Designing a minibinder against a MobC family protein

The target is a MobC family plasmid mobilization relaxosome protein from an unclassified Symploca, and the sequence used may be one domain of it. The site is a long, mostly helical surface where hydrophobic side chains lie among polar and charged ones.

Target sequence: MTRKTKRSNHIHIRLSDSEYNQIQTKAEQLGISMSEFVRRAAFRRELPQPLPQINLDAYSELGQIKLELNRMGINLNQIAKACNSSVQLGEPVVVNRGLLESNQNLISQTQQQITVLASAITNLKFEPAIVQSAASFGAIT

Starting binder, 76 residues: MKKVLAVILFLLFQPVKELYKNQKELFKEDGNDPDIKSIIKSIKSIARRILNIMEKFGKDDPESKKIVKKKEKSID

Binder helix 1 runs along the target from about Asn96 to Leu117, while helix 2 covers target Ile54 to Ile79. Every structure here is a prediction, and every effect on binding is computed from those models rather than measured. Each variant adds binder mutations to the incumbent, the best design so far, and is compared with it.

What do L26K and I53L do in variant 1? Binder Leu26 rests on target Asn96, Leu99 and Leu100, and binder Ile53 on target Ala58, Glu61 and Leu62.

Result: The pair is predicted to impair binding, and no reliable pose emerges. A charge beside the target's leucines may be costly, though either mutation could be responsible.

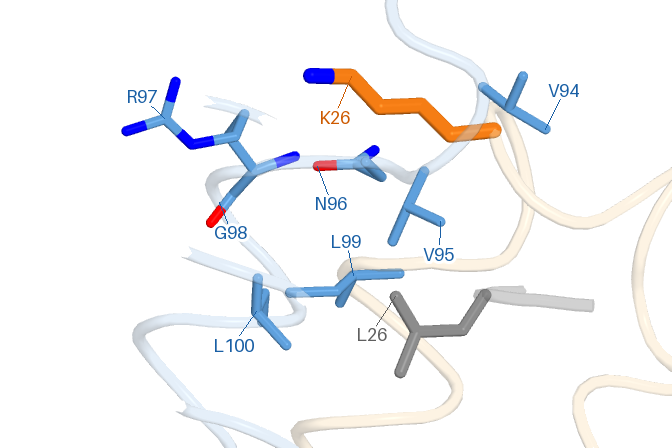
L26K is overlaid on the earlier pose near target Asn96, Leu99 and Leu100, with the old side chain gray, the new one orange and target residues blue. Throughout, dashed lines are the polar contacts of just the one model drawn; the text counts only contacts that most of the models share.

How does variant 2 fare with I46W and K56R? On helix 2, Ile46 lies against target Ile65, Glu68 and Leu69, while binder Lys56 grazes target Ile54 and Asp57.

Result: It ranks about the same and is not kept. The tryptophan retains its neighbors, reaches target Met72 and hydrogen-bonds to Glu68, and the arginine meets target Ile54. Contacts lost elsewhere may offset these gains.

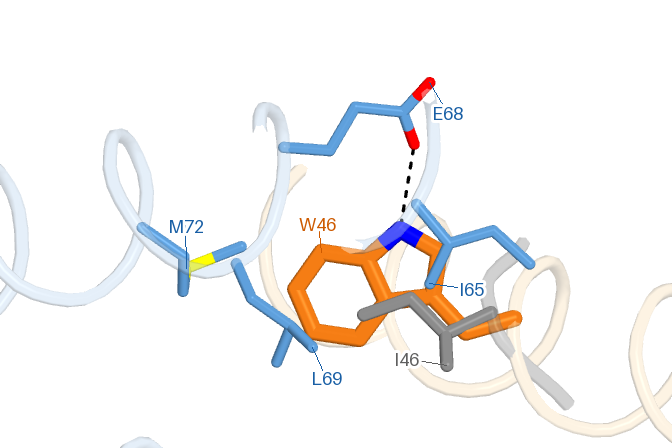
I46W is shown with target Ile65, Glu68, Leu69 and Met72.

What follows from L12H and N22W in variant 3? On helix 1, Leu12 touches target Gln113 and Ile114. Binder Asn22 meets target Leu99 and hydrogen-bonds to Ser102 and Asn103.

Result: A weaker binder is expected, with no dependable placement on the target. Tryptophan probably cannot reproduce the small amide's hydrogen bonds, but its effect is not isolated.

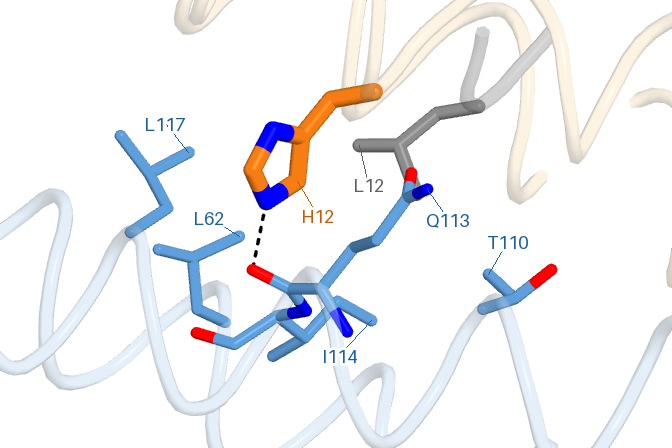
L12H appears beside target Gln113, Ile114 and Leu117.

Variant 4 carries I8Y and R49N; how does it compare? Binder Ile8 contacts target Leu117, and binder Arg49 forms a salt bridge with target Glu61 while lying along Gln64 and Ile65.

Result: It ranks worse, and its pose is uncertain. Asparagine is short and neutral, so losing the salt bridge is a plausible cause, as is the tyrosine's bulk.

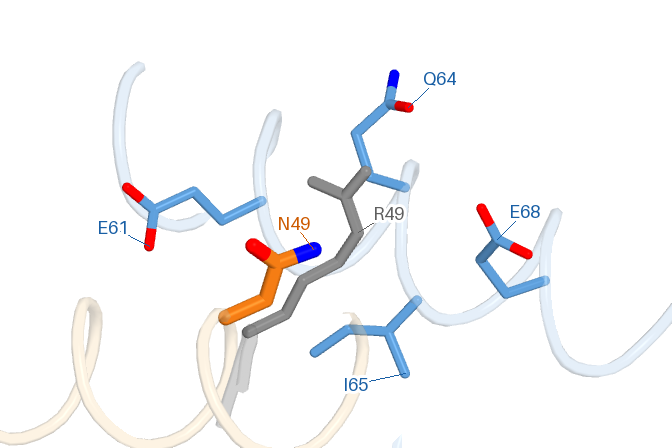
R49N is shown with target Glu61, Gln64 and Ile65.

What happens with L12Q and I53Y in variant 5? The binder's leucine sits against target Gln113 and Ile114, and its isoleucine against target Ala58, Glu61 and Leu62.

Result: The combination is computed to be unfavorable and gives no trustworthy pose. Tyrosine may crowd the isoleucine's site, although there are no contacts to confirm this.

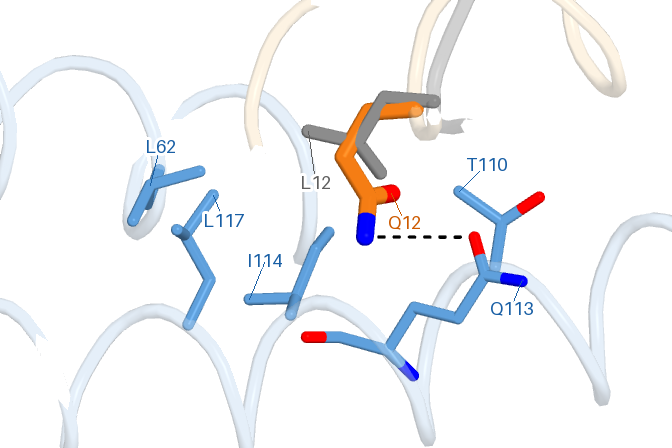
L12Q appears near target Thr110, Gln113 and Ile114.

How do L11Q and L19M affect variant 6? On helix 1, Leu11 only brushes target Gln113, whereas binder Leu19 sits against target Asn103, Leu106 and Ile107.

Result: This variant ranks far better and becomes the incumbent. Binder Met19 keeps those neighbors, extends to target Thr110 and makes a backbone hydrogen bond to Asn103. Binder Gln23 also bonds to that asparagine, and binder Ser42 meets target Met72. Since the new Gln11 stays peripheral, methionine's flexible reach is the likelier explanation, though both mutations are carried forward together.

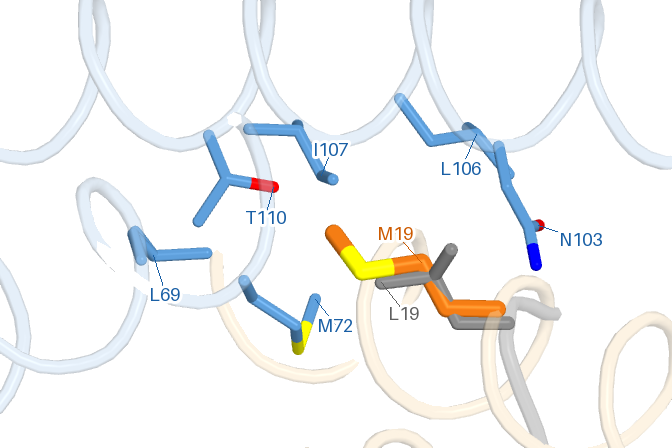
L19M is shown among target Asn103, Leu106, Ile107 and Thr110.

What do M19L and I39F do in variant 7? Binder Met19 spans target Asn103 to Thr110, and Ile39 on helix 2 touches target Met72, Asn75 and Leu76.

Result: They are predicted to impair binding greatly. The restored leucine loses target Thr110, the phenylalanine loses target Asn75, and hydrogen bonds to target Ser102 and Asn103 disappear. Shorter reach at one position and excess bulk at the other may both contribute.

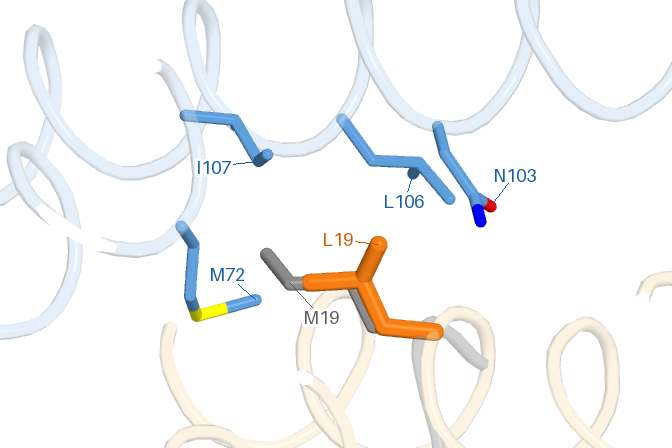
M19L is shown near target Asn103, Leu106 and Ile107, with the old binder overlaid on the new pose.

Where do E29Q and F57Y place variant 8? Glu29, late in helix 1, skims target loop residues Val94 and Asn96. Phe57 on helix 2 rests on target Ile54 and Ala58.

Result: It is expected to be a stronger binder and takes over as incumbent. Binder Gln29 contacts target Val95 and hydrogen-bonds to the Asn96 backbone, while binder Leu26 and Asp30 reach target Val95 and Val94, respectively. The tyrosine preserves the ring's packing and adds a hydrogen bond to target Asn55. Either end of the interface could supply the gain.

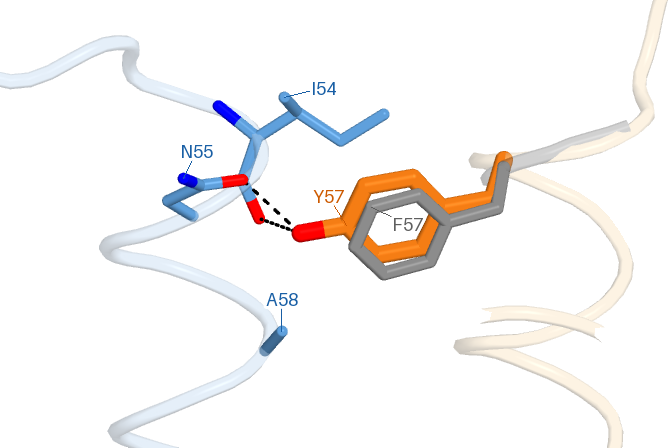
F57Y appears with target Ile54, Asn55 and Ala58.

What comes of L26V and I39F in variant 9? Binder Leu26 now nestles against target Val95, Leu99 and Leu100, and binder Ile39 against target Asn75 and Leu76.

Result: The pair is computed to be highly unfavorable. Valine gains a backbone hydrogen bond with target Asn96 but keeps only Leu99 of the hydrophobic cluster. Phenylalanine reaches target Met72 and Asn103, while binder Asn22 and Gln23 lose contacts with that asparagine, suggesting that the ring disturbs helix 1.

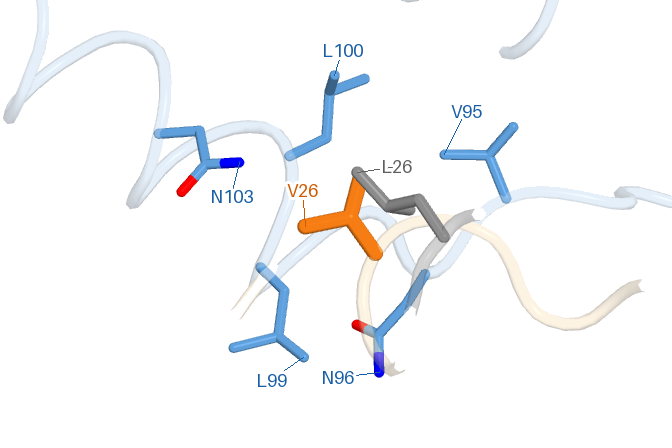
L26V is shown with target Val95, Asn96, Leu99 and Leu100.

How does variant 10 respond to M19T and S45M? Binder Met19 touches target Asn103, Leu106, Ile107 and Thr110, while Ser45 on helix 2 hardly reaches target Glu68.

Result: It ranks worse. Threonine retains only target Asn103, and the new methionine's contact with target Glu68 apparently cannot repay the lost hydrophobic packing.

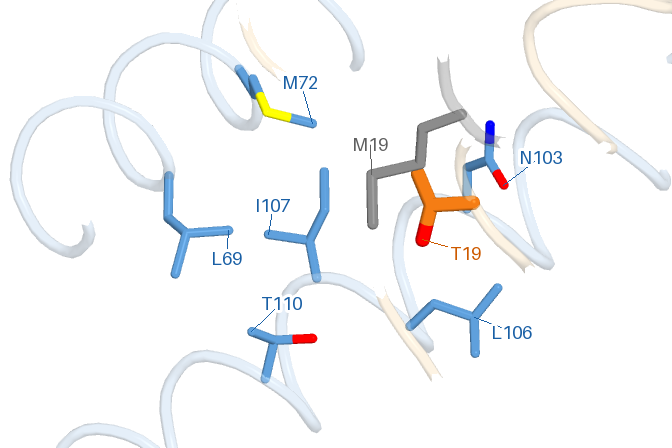
M19T appears among target Asn103, Leu106, Ile107 and Thr110.

What is the effect of Q23A and K56A in variant 11? Binder Gln23 hydrogen-bonds to target Asn103. Binder Lys56 now lies on target Ile54 and forms a salt bridge with Asp57.

Result: Predicted binding is essentially unchanged, and the incumbent stays. Both polar interactions vanish, though binder Ala56 still touches target Ile54. They may be worth little in competition with water, or a new hydrogen bond from binder Ser38 to target Asn75 may compensate.

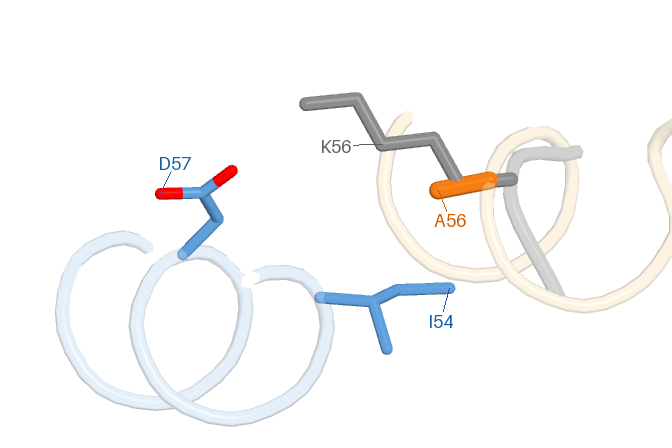
K56A is shown beside target Ile54 and Asp57.

Variant 12 introduces E18M and I36L; what changes? Glu18 on helix 1 leans on target Leu106, and Ile36 on helix 2 lightly touches target Ile79 and Val95.

Result: The pair is computed to be roughly neutral and is not adopted. Methionine keeps target Leu106, and leucine settles against target Ile79. These positions may be too peripheral for extra hydrophobic contact to matter.

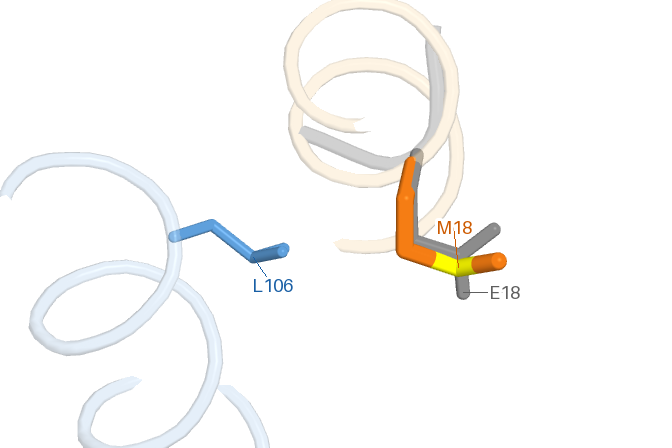
E18M appears next to target Leu106.

How do E25F and Q29M play out in variant 13? Binder Glu25 lies against target Leu99, and binder Gln29 engages target Val95 and the Asn96 backbone.

Result: A weaker binder is expected. The phenylalanine scarcely meets the target, the methionine finds no lasting contact, and binder Asp30 loses target Val94. Methionine lacks glutamine's hydrogen-bonding amide, which may loosen the hold on the loop.

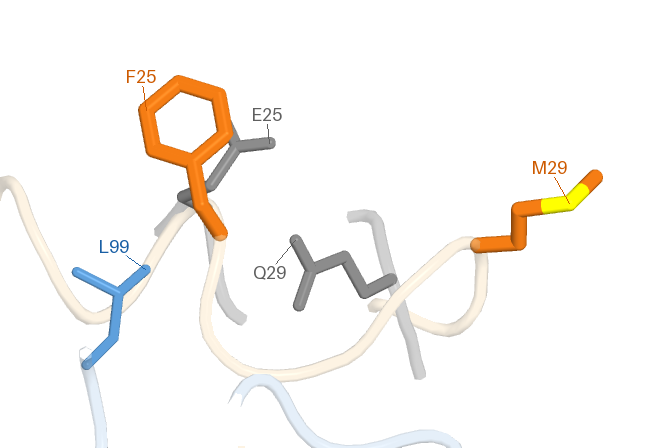
Q29M and E25F are shown near target Leu99, with the old binder overlaid on the new pose.

What do L5A and I43M bring to variant 14? Leu5 on helix 1 grazes target Leu117, and Ile43 on helix 2 presses on target Met72.

Result: They are predicted to impair binding. Alanine makes no stable contact, while methionine still meets target Met72. Binder Met19 loses target Thr110, hinting at a shift in fit, but the local contacts do not clearly explain the outcome.

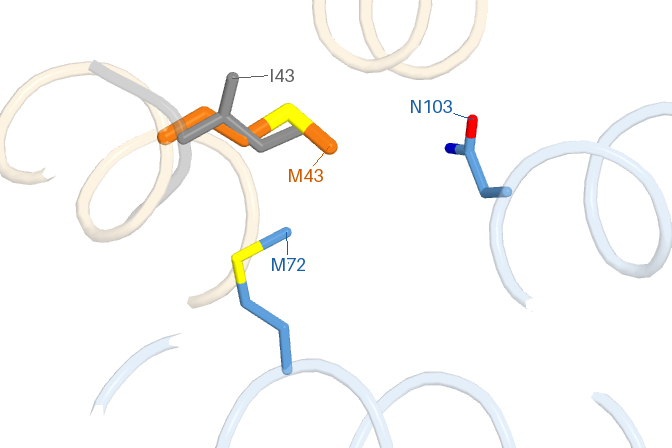
I43M is shown with target Met72 and Asn103.

How does variant 15 compare, with L12S and I36L? Binder Leu12 contacts target Gln113 and Ile114, and binder Ile36 sits at the fringe of target Ile79 and Val95.

Result: It ranks about level, so the incumbent remains. Serine only skims the target, while binder Leu36 meets target Ile79 and binder Leu5 reaches target Ile121. This tolerance suggests that the partner mutations may have mattered more than position 12 in variants 3 and 5.

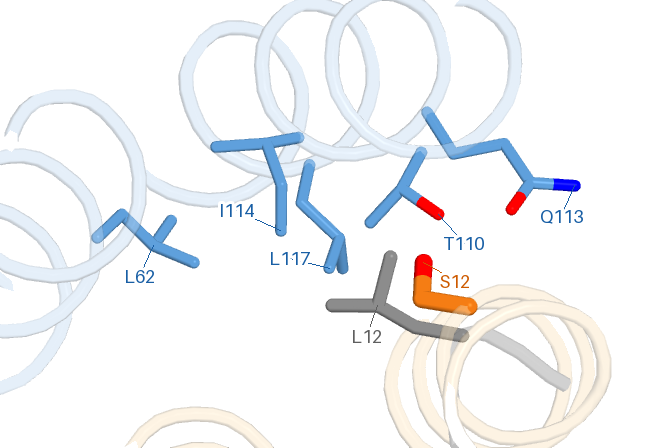
L12S appears near target Thr110, Gln113, Ile114 and Leu117.

What happens when variant 16 combines L26Q and I53F? The binder's leucine lies among target Val95, Leu99 and Leu100, and its isoleucine among target Ala58, Glu61 and Leu62.

Result: The combination is computed to be unfavorable. Glutamine hydrogen-bonds to the target's Asn96 backbone but leaves both leucines, whereas phenylalanine keeps the old neighbors. Lost hydrophobic packing is the more visible cause, though the ring may also fit poorly.

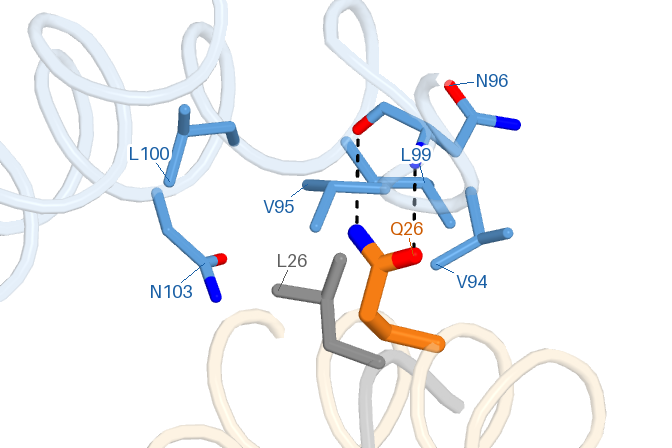
L26Q is shown with target Val95, Asn96, Leu99 and Leu100.

What do E25D and D35T mean for variant 17? Binder Glu25 rests on target Leu99, and Asp35, early in helix 2, on target Ile79.

Result: It ranks far worse. The shorter aspartate hardly reaches target Leu99, although threonine keeps target Ile79 and adds Asn75. Contacts with target Val94, Asn103 and Thr110 are also lost, so these small mutations may shift helix 1 more widely.

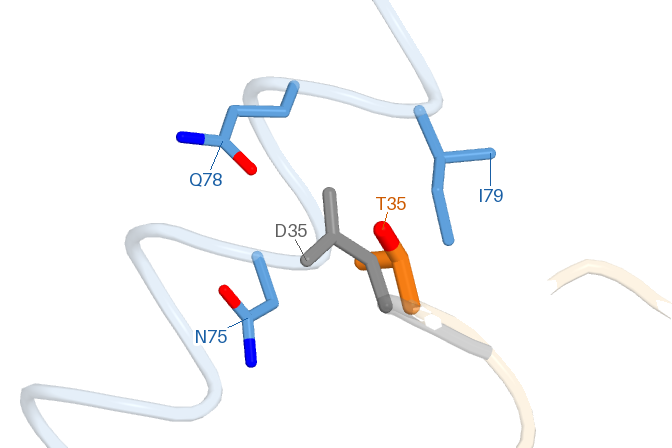
D35T appears beside target Asn75, Gln78 and Ile79.

The best design overall is variant 8, carrying L11Q, L19M, E29Q and F57Y. It ranks far better than the start, and its interface is predicted with confidence.

Final sequence: MKKVLAVILFQLFQPVKEMYKNQKELFKQDGNDPDIKSIIKSIKSIARRILNIMEKYGKDDPESKKIVKKKEKSID

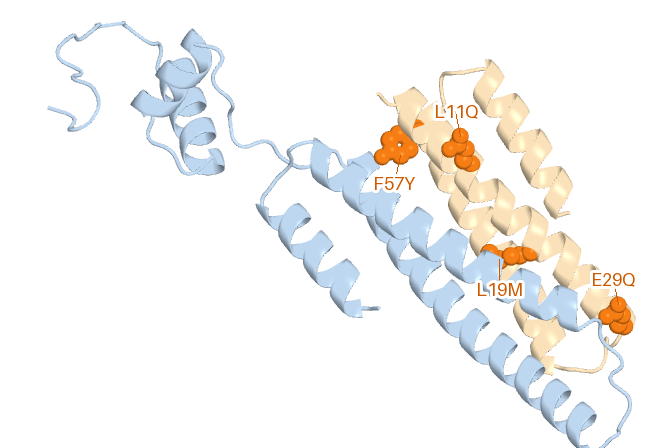
The final complex shows the target in pale blue and the binder in pale orange, with side chains that differ from the start as orange spheres.

On binder helix 1, the predictions favor a long, flexible hydrophobic residue at position 19, leucine at 26 against target Val95, Leu99 and Leu100, and amides at binder positions 22 and 29 for hydrogen bonds. Once the contact between binder Met19 and target Thr110 appears, every variant that ranks worse lacks it. On helix 2, they favor keeping isoleucines at 39, 43 and 53, a hydrophobic residue at 46, arginine at 49 opposite target Glu61, and tyrosine at binder position 57 beside target Asn55. Binder positions 12, 18, 23, 36 and 56 appear more forgiving.

Because the mutations come in pairs, each preference remains an inference. With that limit, the predictions favor avoiding shorter or polar residues at binder positions 19 and 26, aromatic rings at 22, 39 and 53, and replacements at 25 or 29 that give up contact with the target's loop and neighboring Leu99.